Editing a nanobody against a Kurthia acetyltransferase family protein

The target was an acetyltransferase family protein from Kurthia: MIRLFQEKDRQSLQQLFLEVRTKHFFWEDGASFELQDFDLQTQDEIILVAEDEKGILQGFLAIYEPDQFIHHLFIANDAQGKGIGKQLIDEAVKRFGTPLTLKCVSKNTAALQFYLKNNFYTVEEVDANPPYHLMRLE

The starting nanobody, numbered sequentially rather than by an antibody scheme, was: QVQLQESGGGLVQAGGSLRLSCAVSGITDIFRTRYWYRQAPGKQRELVAIITSRGTAFYADSAKGRFTISRDNTKNTVYLQMDNLKPEDTAVYYCNARRKKQQYWGQGTQVTVSS

Predicted structure:
Amino acid sequence: MIRLFQEKDRQSLQQLFLEVRTKHFFWEDGASFELQDFDLQTQDEIILVAEDEKGILQGFLAIYEPDQFIHHLFIANDAQGKGIGKQLIDEAVKRFGTPLTLKCVSKNTAALQFYLKNNFYTVEEVDANPPYHLMRLE
Amino acid sequence: QVQLQESGGGLVQAGGSLRLSCAVSGITDIFRTRYWYRQAPGKQRELVAIITSRGTAFYADSAKGRFTISRDNTKNTVYLQMDNLKPEDTAVYYCNARRKKQQYWGQGTQVTVSS
């Protein structure tokens, strides 16, 4: 179910990262999203992937391990509501320990509720562009 | 200049063991995450193991329980202990280091596991 990223996953995750952002990130200009954004934005990070029993990728978590910082947590549009996000977080806790931190855009209220339900709490609300919550799991 | 040199490859019978080494020179921030990859003929290069800056190890499914990655920072060297080797482990093994948005690769060391 959850495993380390391999190069065979790259094209599928590039597409997943593009499609999820395009559908859900209304606070950004979707016309600027590109497939290689995945590569550029995960360059120094350890990536966990979720796959189903047929080998179809359902999501990924990218962590910058030196800071215990989850940079990305993305679930495929057709895999949402199946607990994949929780499974990825649980595996990250198992492998990397706590604390884990992340930034969640304030306008992304669905993600905020998801993180709160999974025992993250807001450390600080940062007035940036866009505004975000710095969140921590102990 | 950054250089990575793998050693320890060779021919071994199935069930045997090998220890690979990767010596790194020309780099002063020796603590960054290190990787072992392998590439069998006609296949994509695949990740085998990671050792983090803090010394925590992670393994691909194919390596779990059989391979152990470790590091000796005093020698700026990373190791891959490979036990219970199988013919499907036959590949060129590469170590990899990443620094300042660049990746550095060694020339590789051949591991051949006979049945």
């Amino acid at each position: 179910m959850i495993r380390l990223f391999q190069e065979k996953d790259r094209q599928s995750l590039q597409q997943l990262f593009l499609e999820v952002r395009t559908k859900h990130f209304f606070w950004e200009d979707g016309a600027s999203f590109e497939l290689q954004d995945f590569d550029l934005q995960t360059q120094d990070e350890i990536i966990l992937v979720a796959e189903d029993e047929k080998g179809i990728l359902q999501g990924f978590l990218a962590i910058y391990e030196p800071d215990q910082f989850i940079h990305h947590l993305f679930i495929a549009n057709d895999a949402q509501g199946k607990g994949i996000g929780k499974q990825l977080i649980d595996e990250a806790v198992k492998r990397f320990g706590t604390p884990l931190t992340l930034k969640c855009v304030s306008k992304n209220t669905a993600a905020l509720q998801f993180y709160l339900k999974n025992n993250f709490y807001t450390v600080e609300e940062v007035d940036a562009n866009p505004p975000y919550h710095l969140m921590r799991l102990e | 200049q950054v250089q990575l040199q793998e050693s320890g490859g060779g021919l071994v019978q199935a069930g045997g063991s090998l220890r690979l080494s990767c010596a790194v020179s020309g780099i002063t921030d020796i603590f960054r995450t290190r990787y072992w990859y392998r590439q069998a003929p006609g296949k994509q290069r695949e990740l085998v193991a990671i050792i983090t800056s803090r010394g925590t190890a992670f393994y691909a499914d194919s390596a779990k329980g059989r391979f152990t990655i470790s590091r000796d920072n005093t020698k700026n060297t990373v190791y891959l202990q490979m036990d219970n080797l199988k013919p499907e482990d036959t590949a060129v093994y590469y170590c990899n280091a990443r620094r300042k948005k660049q990746q550095y690769w060694g020339q590789g060391t051949q591991v051949t596991v006979s049945s």

Every structure and outcome here was computed, and none was measured.

The first candidate made four edits to the binder: tyrosine in place of Arg32 in CDR1 and, in CDR2, arginine in place of Thr52, valine in place of Arg54 and leucine in place of Phe58. Arg32 had hydrogen-bonded to target Tyr64, Thr52 and Arg54 had met target Glu65, and Phe58 had rested on target Leu4, Arg95 and Phe96. The predicted effect was strongly negative. No reliable binding arrangement emerged, so the damage could not be traced to any one edit.

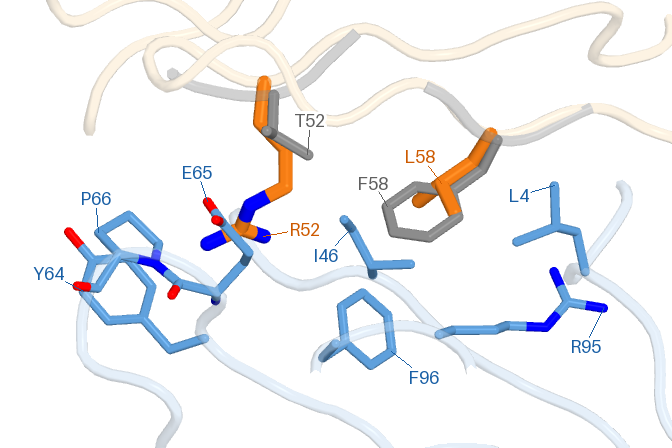
Arginine in place of Thr52 and leucine in place of Phe58 are overlaid on the earlier pose, with old side chains gray, new ones orange, and target residues, including Leu4, Glu65 and Phe96, blue. These views use one predicted model apiece and draw its polar contacts as dashes; the description keeps to bonds found in a majority of the models.

The next candidate put glycine in place of Lys101, a CDR3 residue that lay against target Gln43. This was expected to reduce affinity. Its modelled placement was uncertain, though losing that contact or loosening the loop may have contributed.

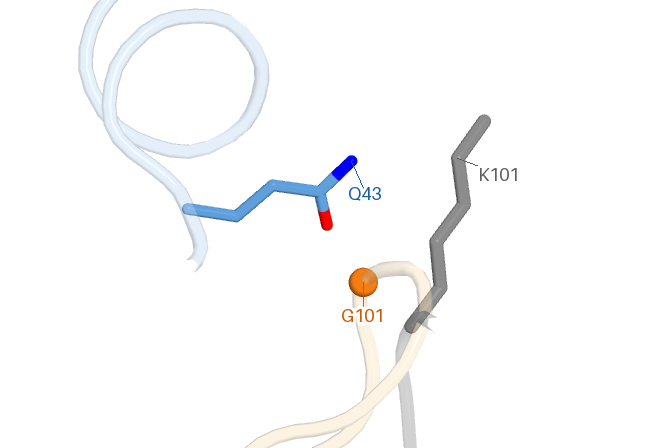
Glycine in place of Lys101 is shown with target Gln43.

Then came histidine in place of Thr52, whose small side chain sat against target Glu65. The edit was predicted to destabilize the complex severely. The binder could not be placed with confidence; perhaps a ring was too bulky for the space threonine occupied.

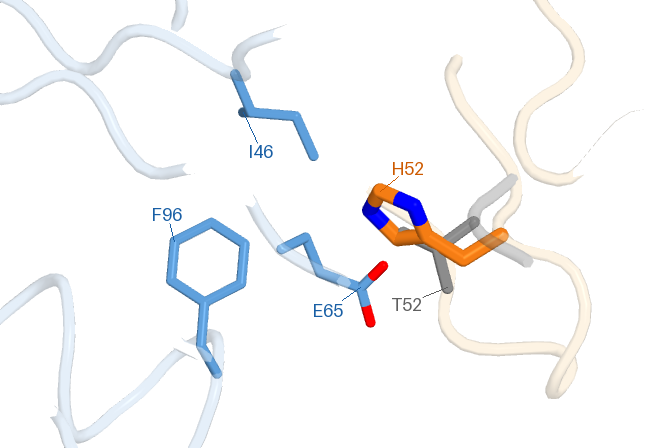
Histidine in place of Thr52 is overlaid on the earlier pose near target Ile46, Glu65 and Phe96.

Two residues along, a candidate tried tyrosine in place of Arg54, the salt-bridge partner of target Glu65. Expected affinity fell sharply, and the starting design remained the parent sequence. There was no trustworthy structure to inspect, but a neutral ring plausibly made a poor substitute for a flexible, positive side chain beside a glutamate.

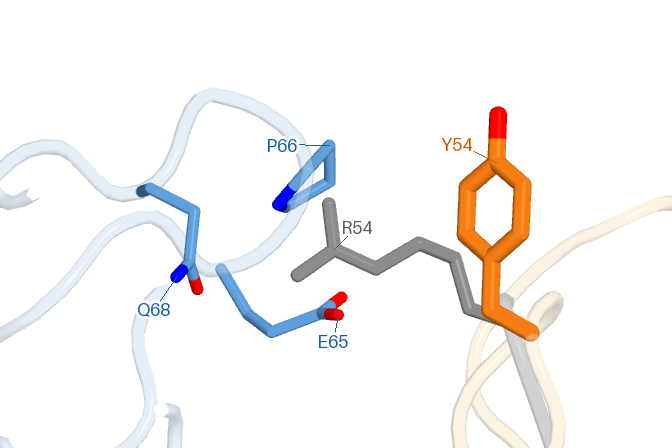
Tyrosine in place of Arg54 is overlaid on the earlier pose near target Glu65, Pro66 and Gln68.

In CDR3, valine went in place of Arg99, which had no lasting contact with the target. This was predicted to stabilize the complex, and the candidate became the parent sequence. Valine only grazed target Asp44, yet hydrogen bonds appeared elsewhere: from the binder's Ser53 backbone to target Glu65, and from its Arg98 and Gln103 to the target backbone at Glu45 and Gln43, respectively. The benefit was probably indirect, with the branched side chain changing how the loop sat.

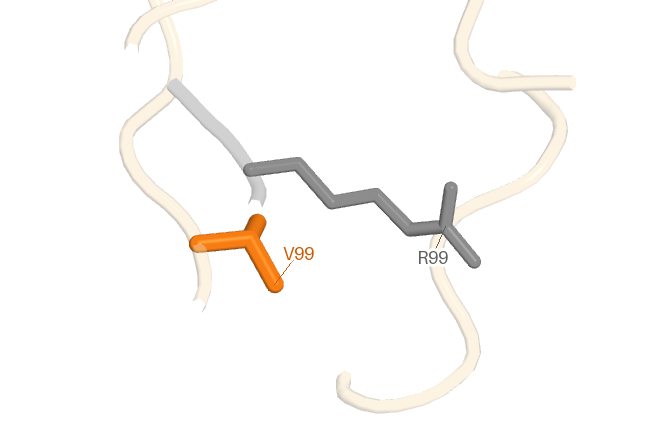
Valine in place of Arg99 is shown with no target residue close enough to draw.

Next was leucine in place of Lys101, which now only brushed target Gln43 and Asp44. The predicted effect was large and negative, with no dependable pose. Such faint contacts hardly explained the drop, although a greasy side chain may have suited this polar, acidic patch poorly.

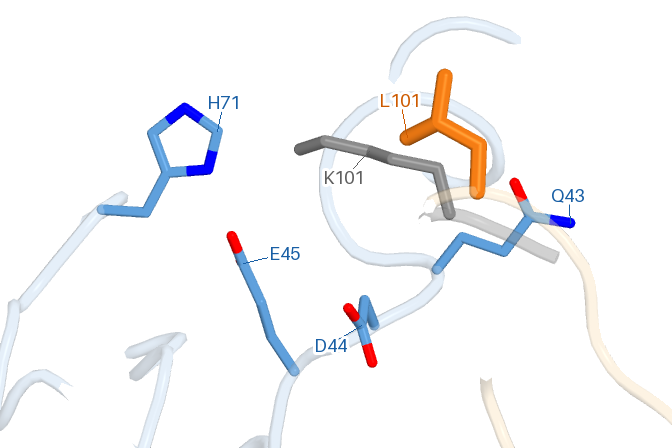
Leucine in place of Lys101 is overlaid on the earlier pose near target Gln43, Asp44 and Glu45.

Leucine in place of Phe58 was then tried alone. In the parent sequence, the ring leaned on target Arg95 and Phe96. The edit was expected to enhance affinity greatly, and it was carried forward. Leucine kept both contacts and also reached target Leu4 and Ile46, suggesting that it fitted this largely hydrophobic patch better than a flat ring. The gain came even though binder Gln103 lost its hydrogen bond and binder Lys64 approached the like charge of target Arg95. Notice that this same edit had been hidden among the first candidate's four.

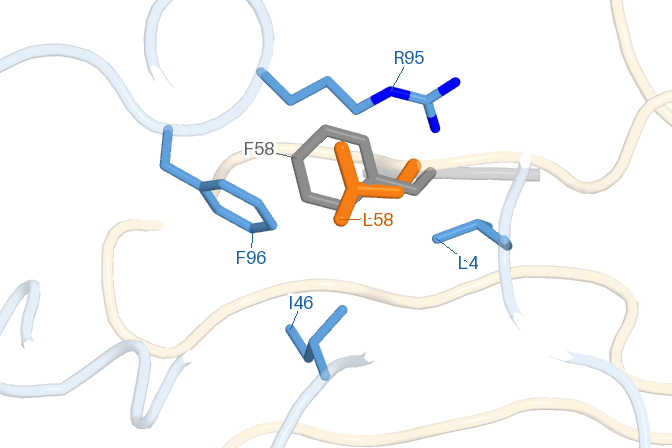
Leucine in place of Phe58 is shown among target Leu4, Ile46, Arg95 and Phe96.

The following candidate combined asparagine in place of Thr28, tyrosine in place of Arg32, lysine in place of Thr56 and glycine in place of Lys101. The two CDR1 residues had no persistent target contact at this stage, while Thr56 in CDR2 skimmed target Arg95 and Lys101 lay on target Gln43. Predicted affinity was essentially unchanged, so the parent sequence stayed. The new residues touched the target lightly at most, which may be why little changed, despite an added hydrogen bond from binder Thr52 to target Glu65.

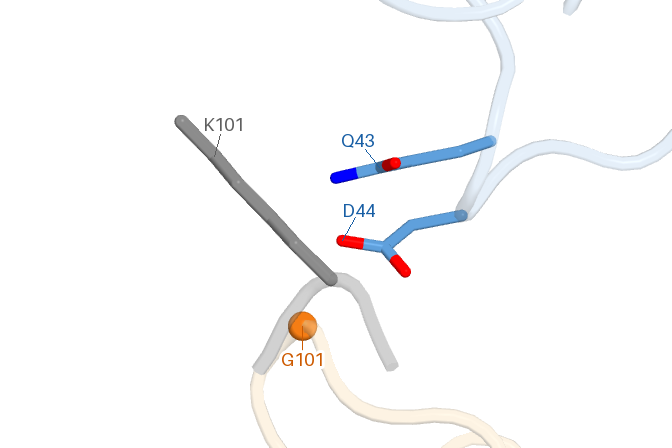
Glycine in place of Lys101 is shown beside target Gln43 and Asp44.

Back in CDR2, glycine went in place of Arg54. On the target, that arginine had formed a salt bridge with Glu65, hydrogen-bonded to the Pro66 backbone and pressed against Gln68. The edit was predicted to destabilize the complex greatly. Glycine made just a backbone hydrogen bond to Glu65, so the missing side-chain interactions were the likely cause.

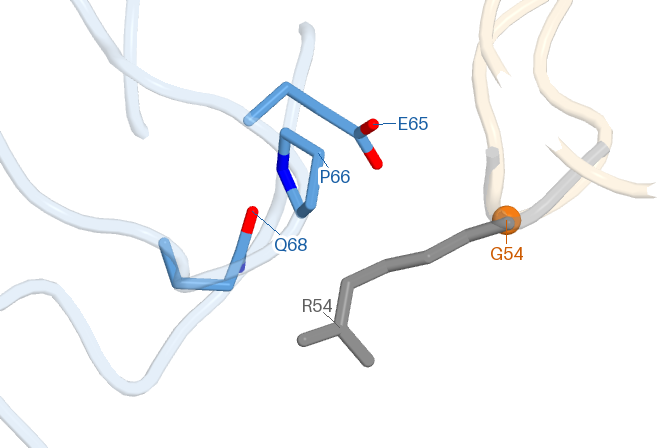
Glycine in place of Arg54 is shown with target Glu65, Pro66 and Gln68.

Another candidate placed tyrosine in place of Arg98, a CDR3 residue in glancing contact with target Gln43, Asp44 and Glu45. The predicted effect was positive, and this became the parent sequence. Tyrosine settled against Asp44, binder Arg32 gained a salt bridge to that same aspartate, and binder Thr52 hydrogen-bonded to target Glu65. The advantage may have come as much from those other residues as from the ring.

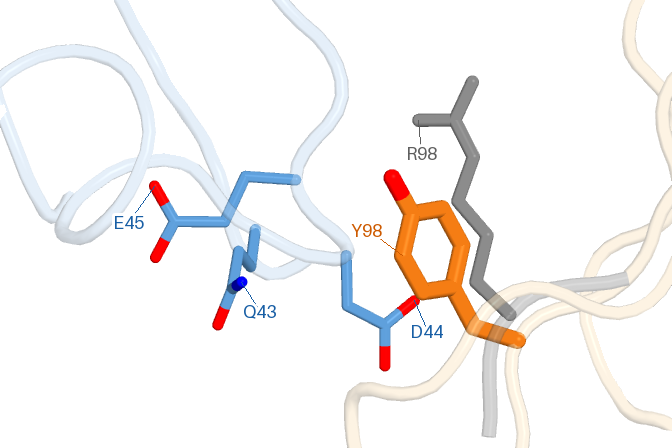
Tyrosine in place of Arg98 is shown with target Gln43, Asp44 and Glu45.

Four edits followed together: threonine in place of Arg32, phenylalanine in place of Tyr35, alanine in place of Ser53 and aspartate in place of Tyr98. Arg32 and Tyr98 had engaged target Asp44, Tyr35 in CDR1 had grazed target Asp44 and Ile46, and Ser53 had hydrogen-bonded to target Glu65. The set was expected to reduce affinity. The Arg32 salt bridge and the serine's hydrogen bonds vanished, Phe35 made no stable contact, and Asp98 put a negative charge beside target Asp44. Any of these could have contributed.

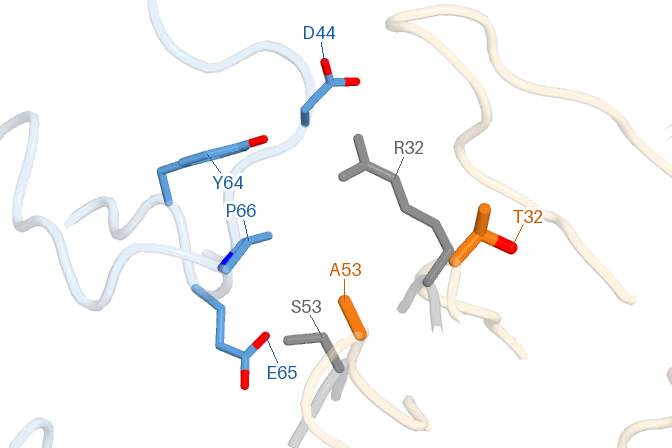
Alanine in place of Ser53 and threonine in place of Arg32 are shown with target Asp44, Tyr64, Glu65 and Pro66.

A related candidate had glutamine in place of Arg32, lysine in place of Ser53, serine in place of Thr56 and lysine in place of Tyr98. The old residues' target partners were Asp44 for Arg32 and Tyr98, Glu65 for Ser53 and, faintly, Arg95 for Thr56. A large loss of stability was predicted. The binder shifted, losing the Asp44 salt bridge and the hydrogen bonds from its Thr52 to target Glu65 and from its framework Leu47 backbone to target Gln6. New hydrogen bonds, from binder Ser56 to Arg95 and binder Thr33 to Glu65, apparently did not compensate.

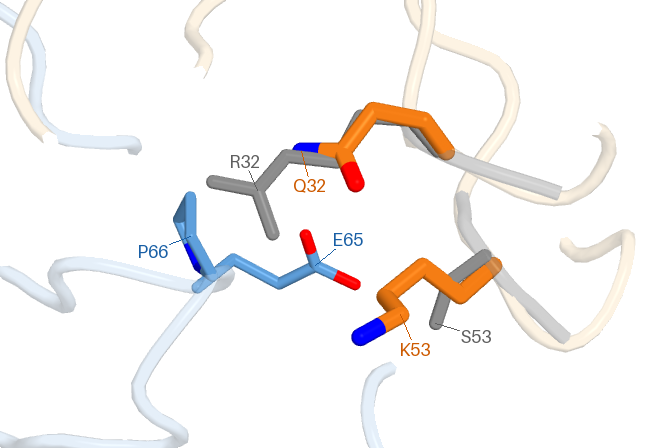
Lysine in place of Ser53 and glutamine in place of Arg32 are shown near target Glu65 and Pro66, with the old binder overlaid on the new pose.

Then came arginine in place of Ser53, tryptophan in place of Leu58, histidine in place of Tyr59 and tryptophan in place of Tyr98. On the target, these residues had respectively bonded to Glu65, covered the hydrophobic patch, brushed Leu4 and rested on Asp44. The combination was expected to reduce affinity drastically. No convincing pose was found. Crowding by the larger side chains was plausible, but the edits could not be judged separately.

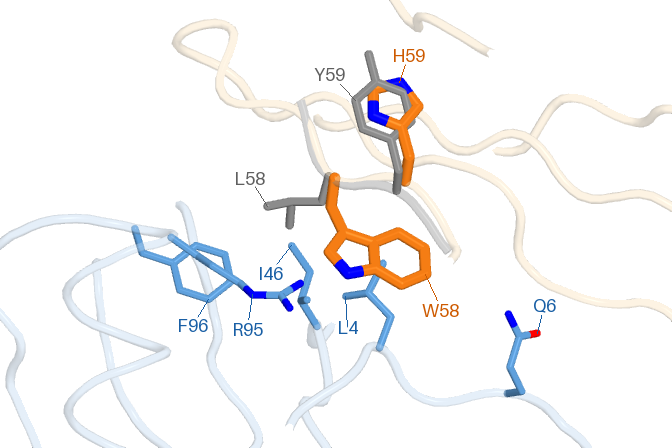
Tryptophan in place of Leu58 and histidine in place of Tyr59 are overlaid on the earlier pose near target Leu4, Gln6, Ile46 and Phe96.

The next candidate had isoleucine in place of Thr52, which both touched and hydrogen-bonded to target Glu65. Here the predicted effect was negative. Isoleucine still lay against the glutamate but had no hydroxyl to offer it, and a new bond to Glu65 from binder Thr33 seemingly fell short. Together with the histidine result, this suggested a preference for a small polar side chain.

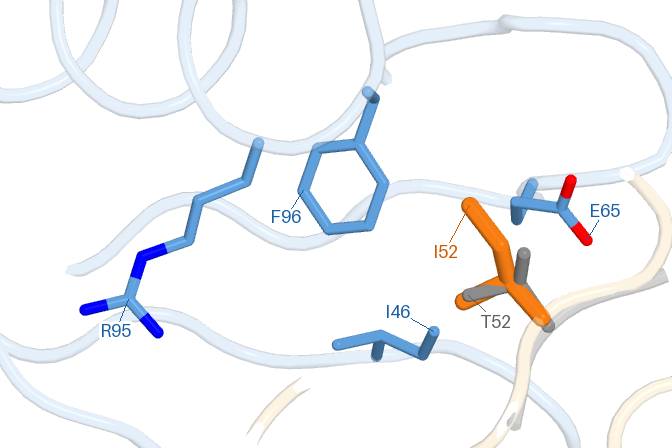
Isoleucine in place of Thr52 is shown with target Ile46, Glu65, Arg95 and Phe96.

Glycine in place of Arg54 came up again, in a parent sequence where the arginine lay along target Glu65 and Gln68 and hydrogen-bonded to the latter. Once more it was predicted to destabilize the complex severely. Only the backbone bond to Glu65 survived. Since this arginine had no salt bridge to lose, its value probably extended beyond charge to reach and hydrogen bonding.

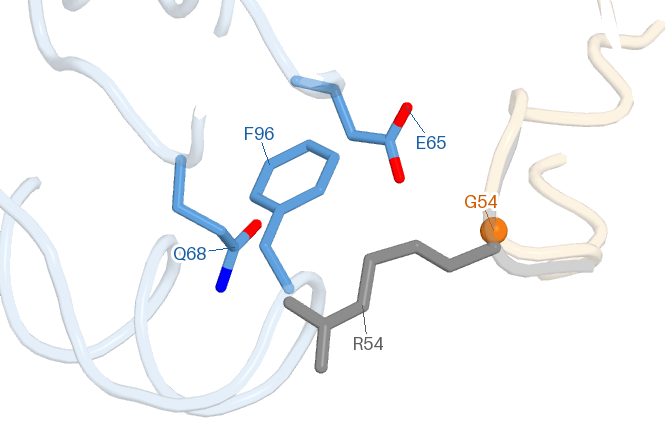
Glycine in place of Arg54 is shown with target Glu65, Gln68 and Phe96.

In CDR3, threonine went in place of Gln102, which made no consistent contact with the target. The predicted effect was neutral, and the edit was not kept. Threonine found no partner either, so the interface probably had little reason to change.

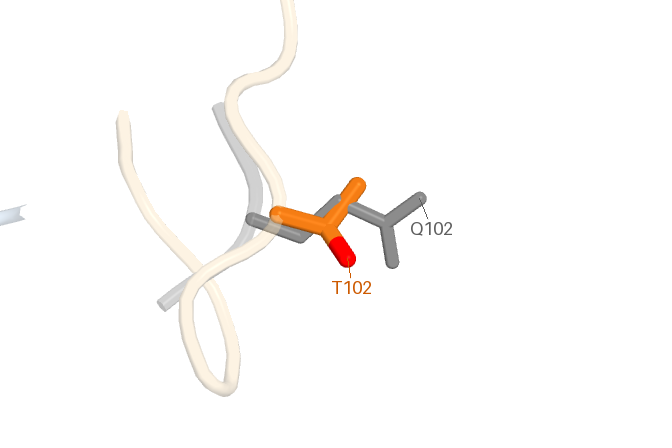
Threonine in place of Gln102 is shown with no target residue near enough to draw.

Another candidate brought aspartate in place of Phe31, arginine in place of Thr56, arginine in place of Tyr98 and glycine in place of Lys101. Phe31 in CDR1 had no regular partner, Thr56 and Lys101 had skimmed target Arg95 and Gln43 respectively, and Tyr98 had rested on target Asp44. Together they were expected to enhance affinity, and all four entered the parent sequence. Asp31 met target Pro66, Arg56 lay against target Phe96 and hydrogen-bonded to its backbone, and the Gly101 backbone bonded to Asp44. These gains seemingly outweighed lighter contact at position 98 and the loss of the binder's Arg32 salt bridge and Ser53 side-chain bond, though no single edit could take the credit.

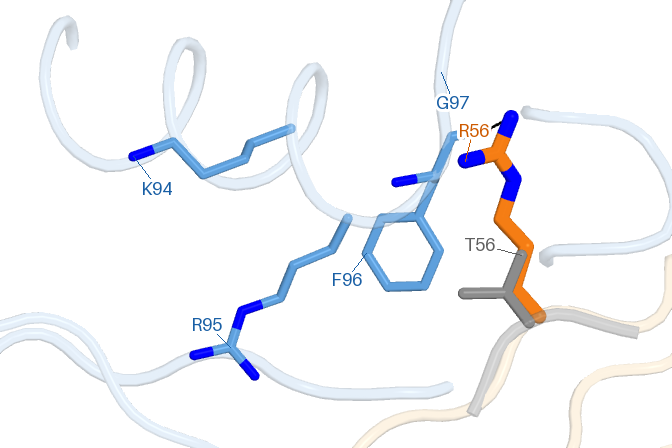
Arginine in place of Thr56 is shown with target Lys94, Arg95, Phe96 and Gly97.

Threonine was then tried in place of Ile50, a CDR2 residue nestled against target Leu4 and Ile46. The predicted effect was strongly negative. Threonine lost Leu4 and scarcely reached Ile46, probably because it was too short and polar for that hydrophobic surface.

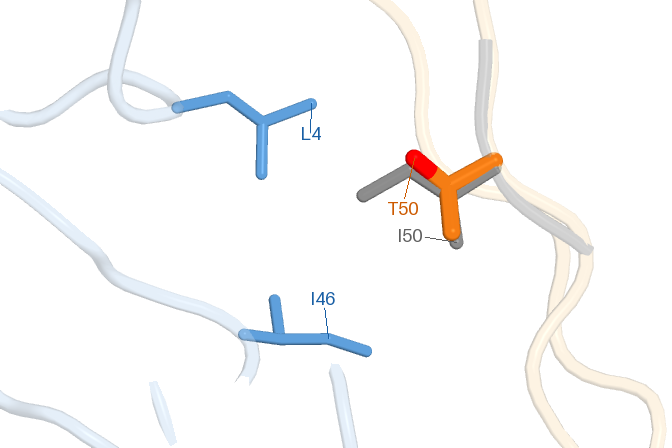
Threonine in place of Ile50 is shown with target Leu4 and Ile46.

The best design overall therefore carried aspartate in place of Phe31, arginine in place of Thr56, leucine in place of Phe58, valine in place of Arg99 and glycine in place of Lys101, with position 98 back at its original arginine. Its interface was modelled with confidence, and it was predicted to form a far more stable complex than the starting nanobody.

Its sequence was: QVQLQESGGGLVQAGGSLRLSCAVSGITDIDRTRYWYRQAPGKQRELVAIITSRGRALYADSAKGRFTISRDNTKNTVYLQMDNLKPEDTAVYYCNARVKGQQYWGQGTQVTVSS

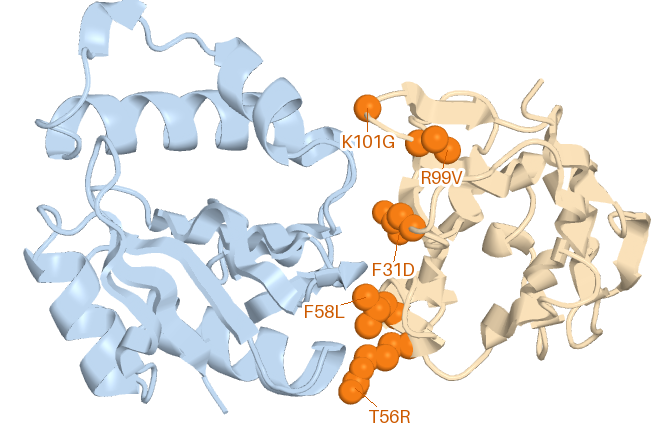
The whole final complex is shown with the target pale blue, the binder pale orange and the side chains that differ from the start as orange spheres.

So what did this target want from a binder? The predictions favored an interface carried mainly by CDR2. Aliphatic side chains, isoleucine at 50 and leucine at 58, covered target Leu4 and Ile46, with the leucine extending to Arg95 and Phe96 and framework Leu47 supporting the edge. Around target Glu65, they favored a small hydroxyl-bearing residue at 52 and a long, hydrogen-bonding arginine at 54, with the binder's Ser53 backbone bonding between them. Arginine at 56, reaching target Phe96, had support only as part of a group.

In CDR3, the predictions favored valine at 99, and the best design met target Asp44 through the backbone of Lys100 and Gly101, although that glycine had been unfavorable alone in the starting design. They argued against a short polar residue at 50, a bulky or nonpolar one at 52, giving up the arginine at 54, leucine at 101 and, more tentatively, a negative charge facing target Asp44.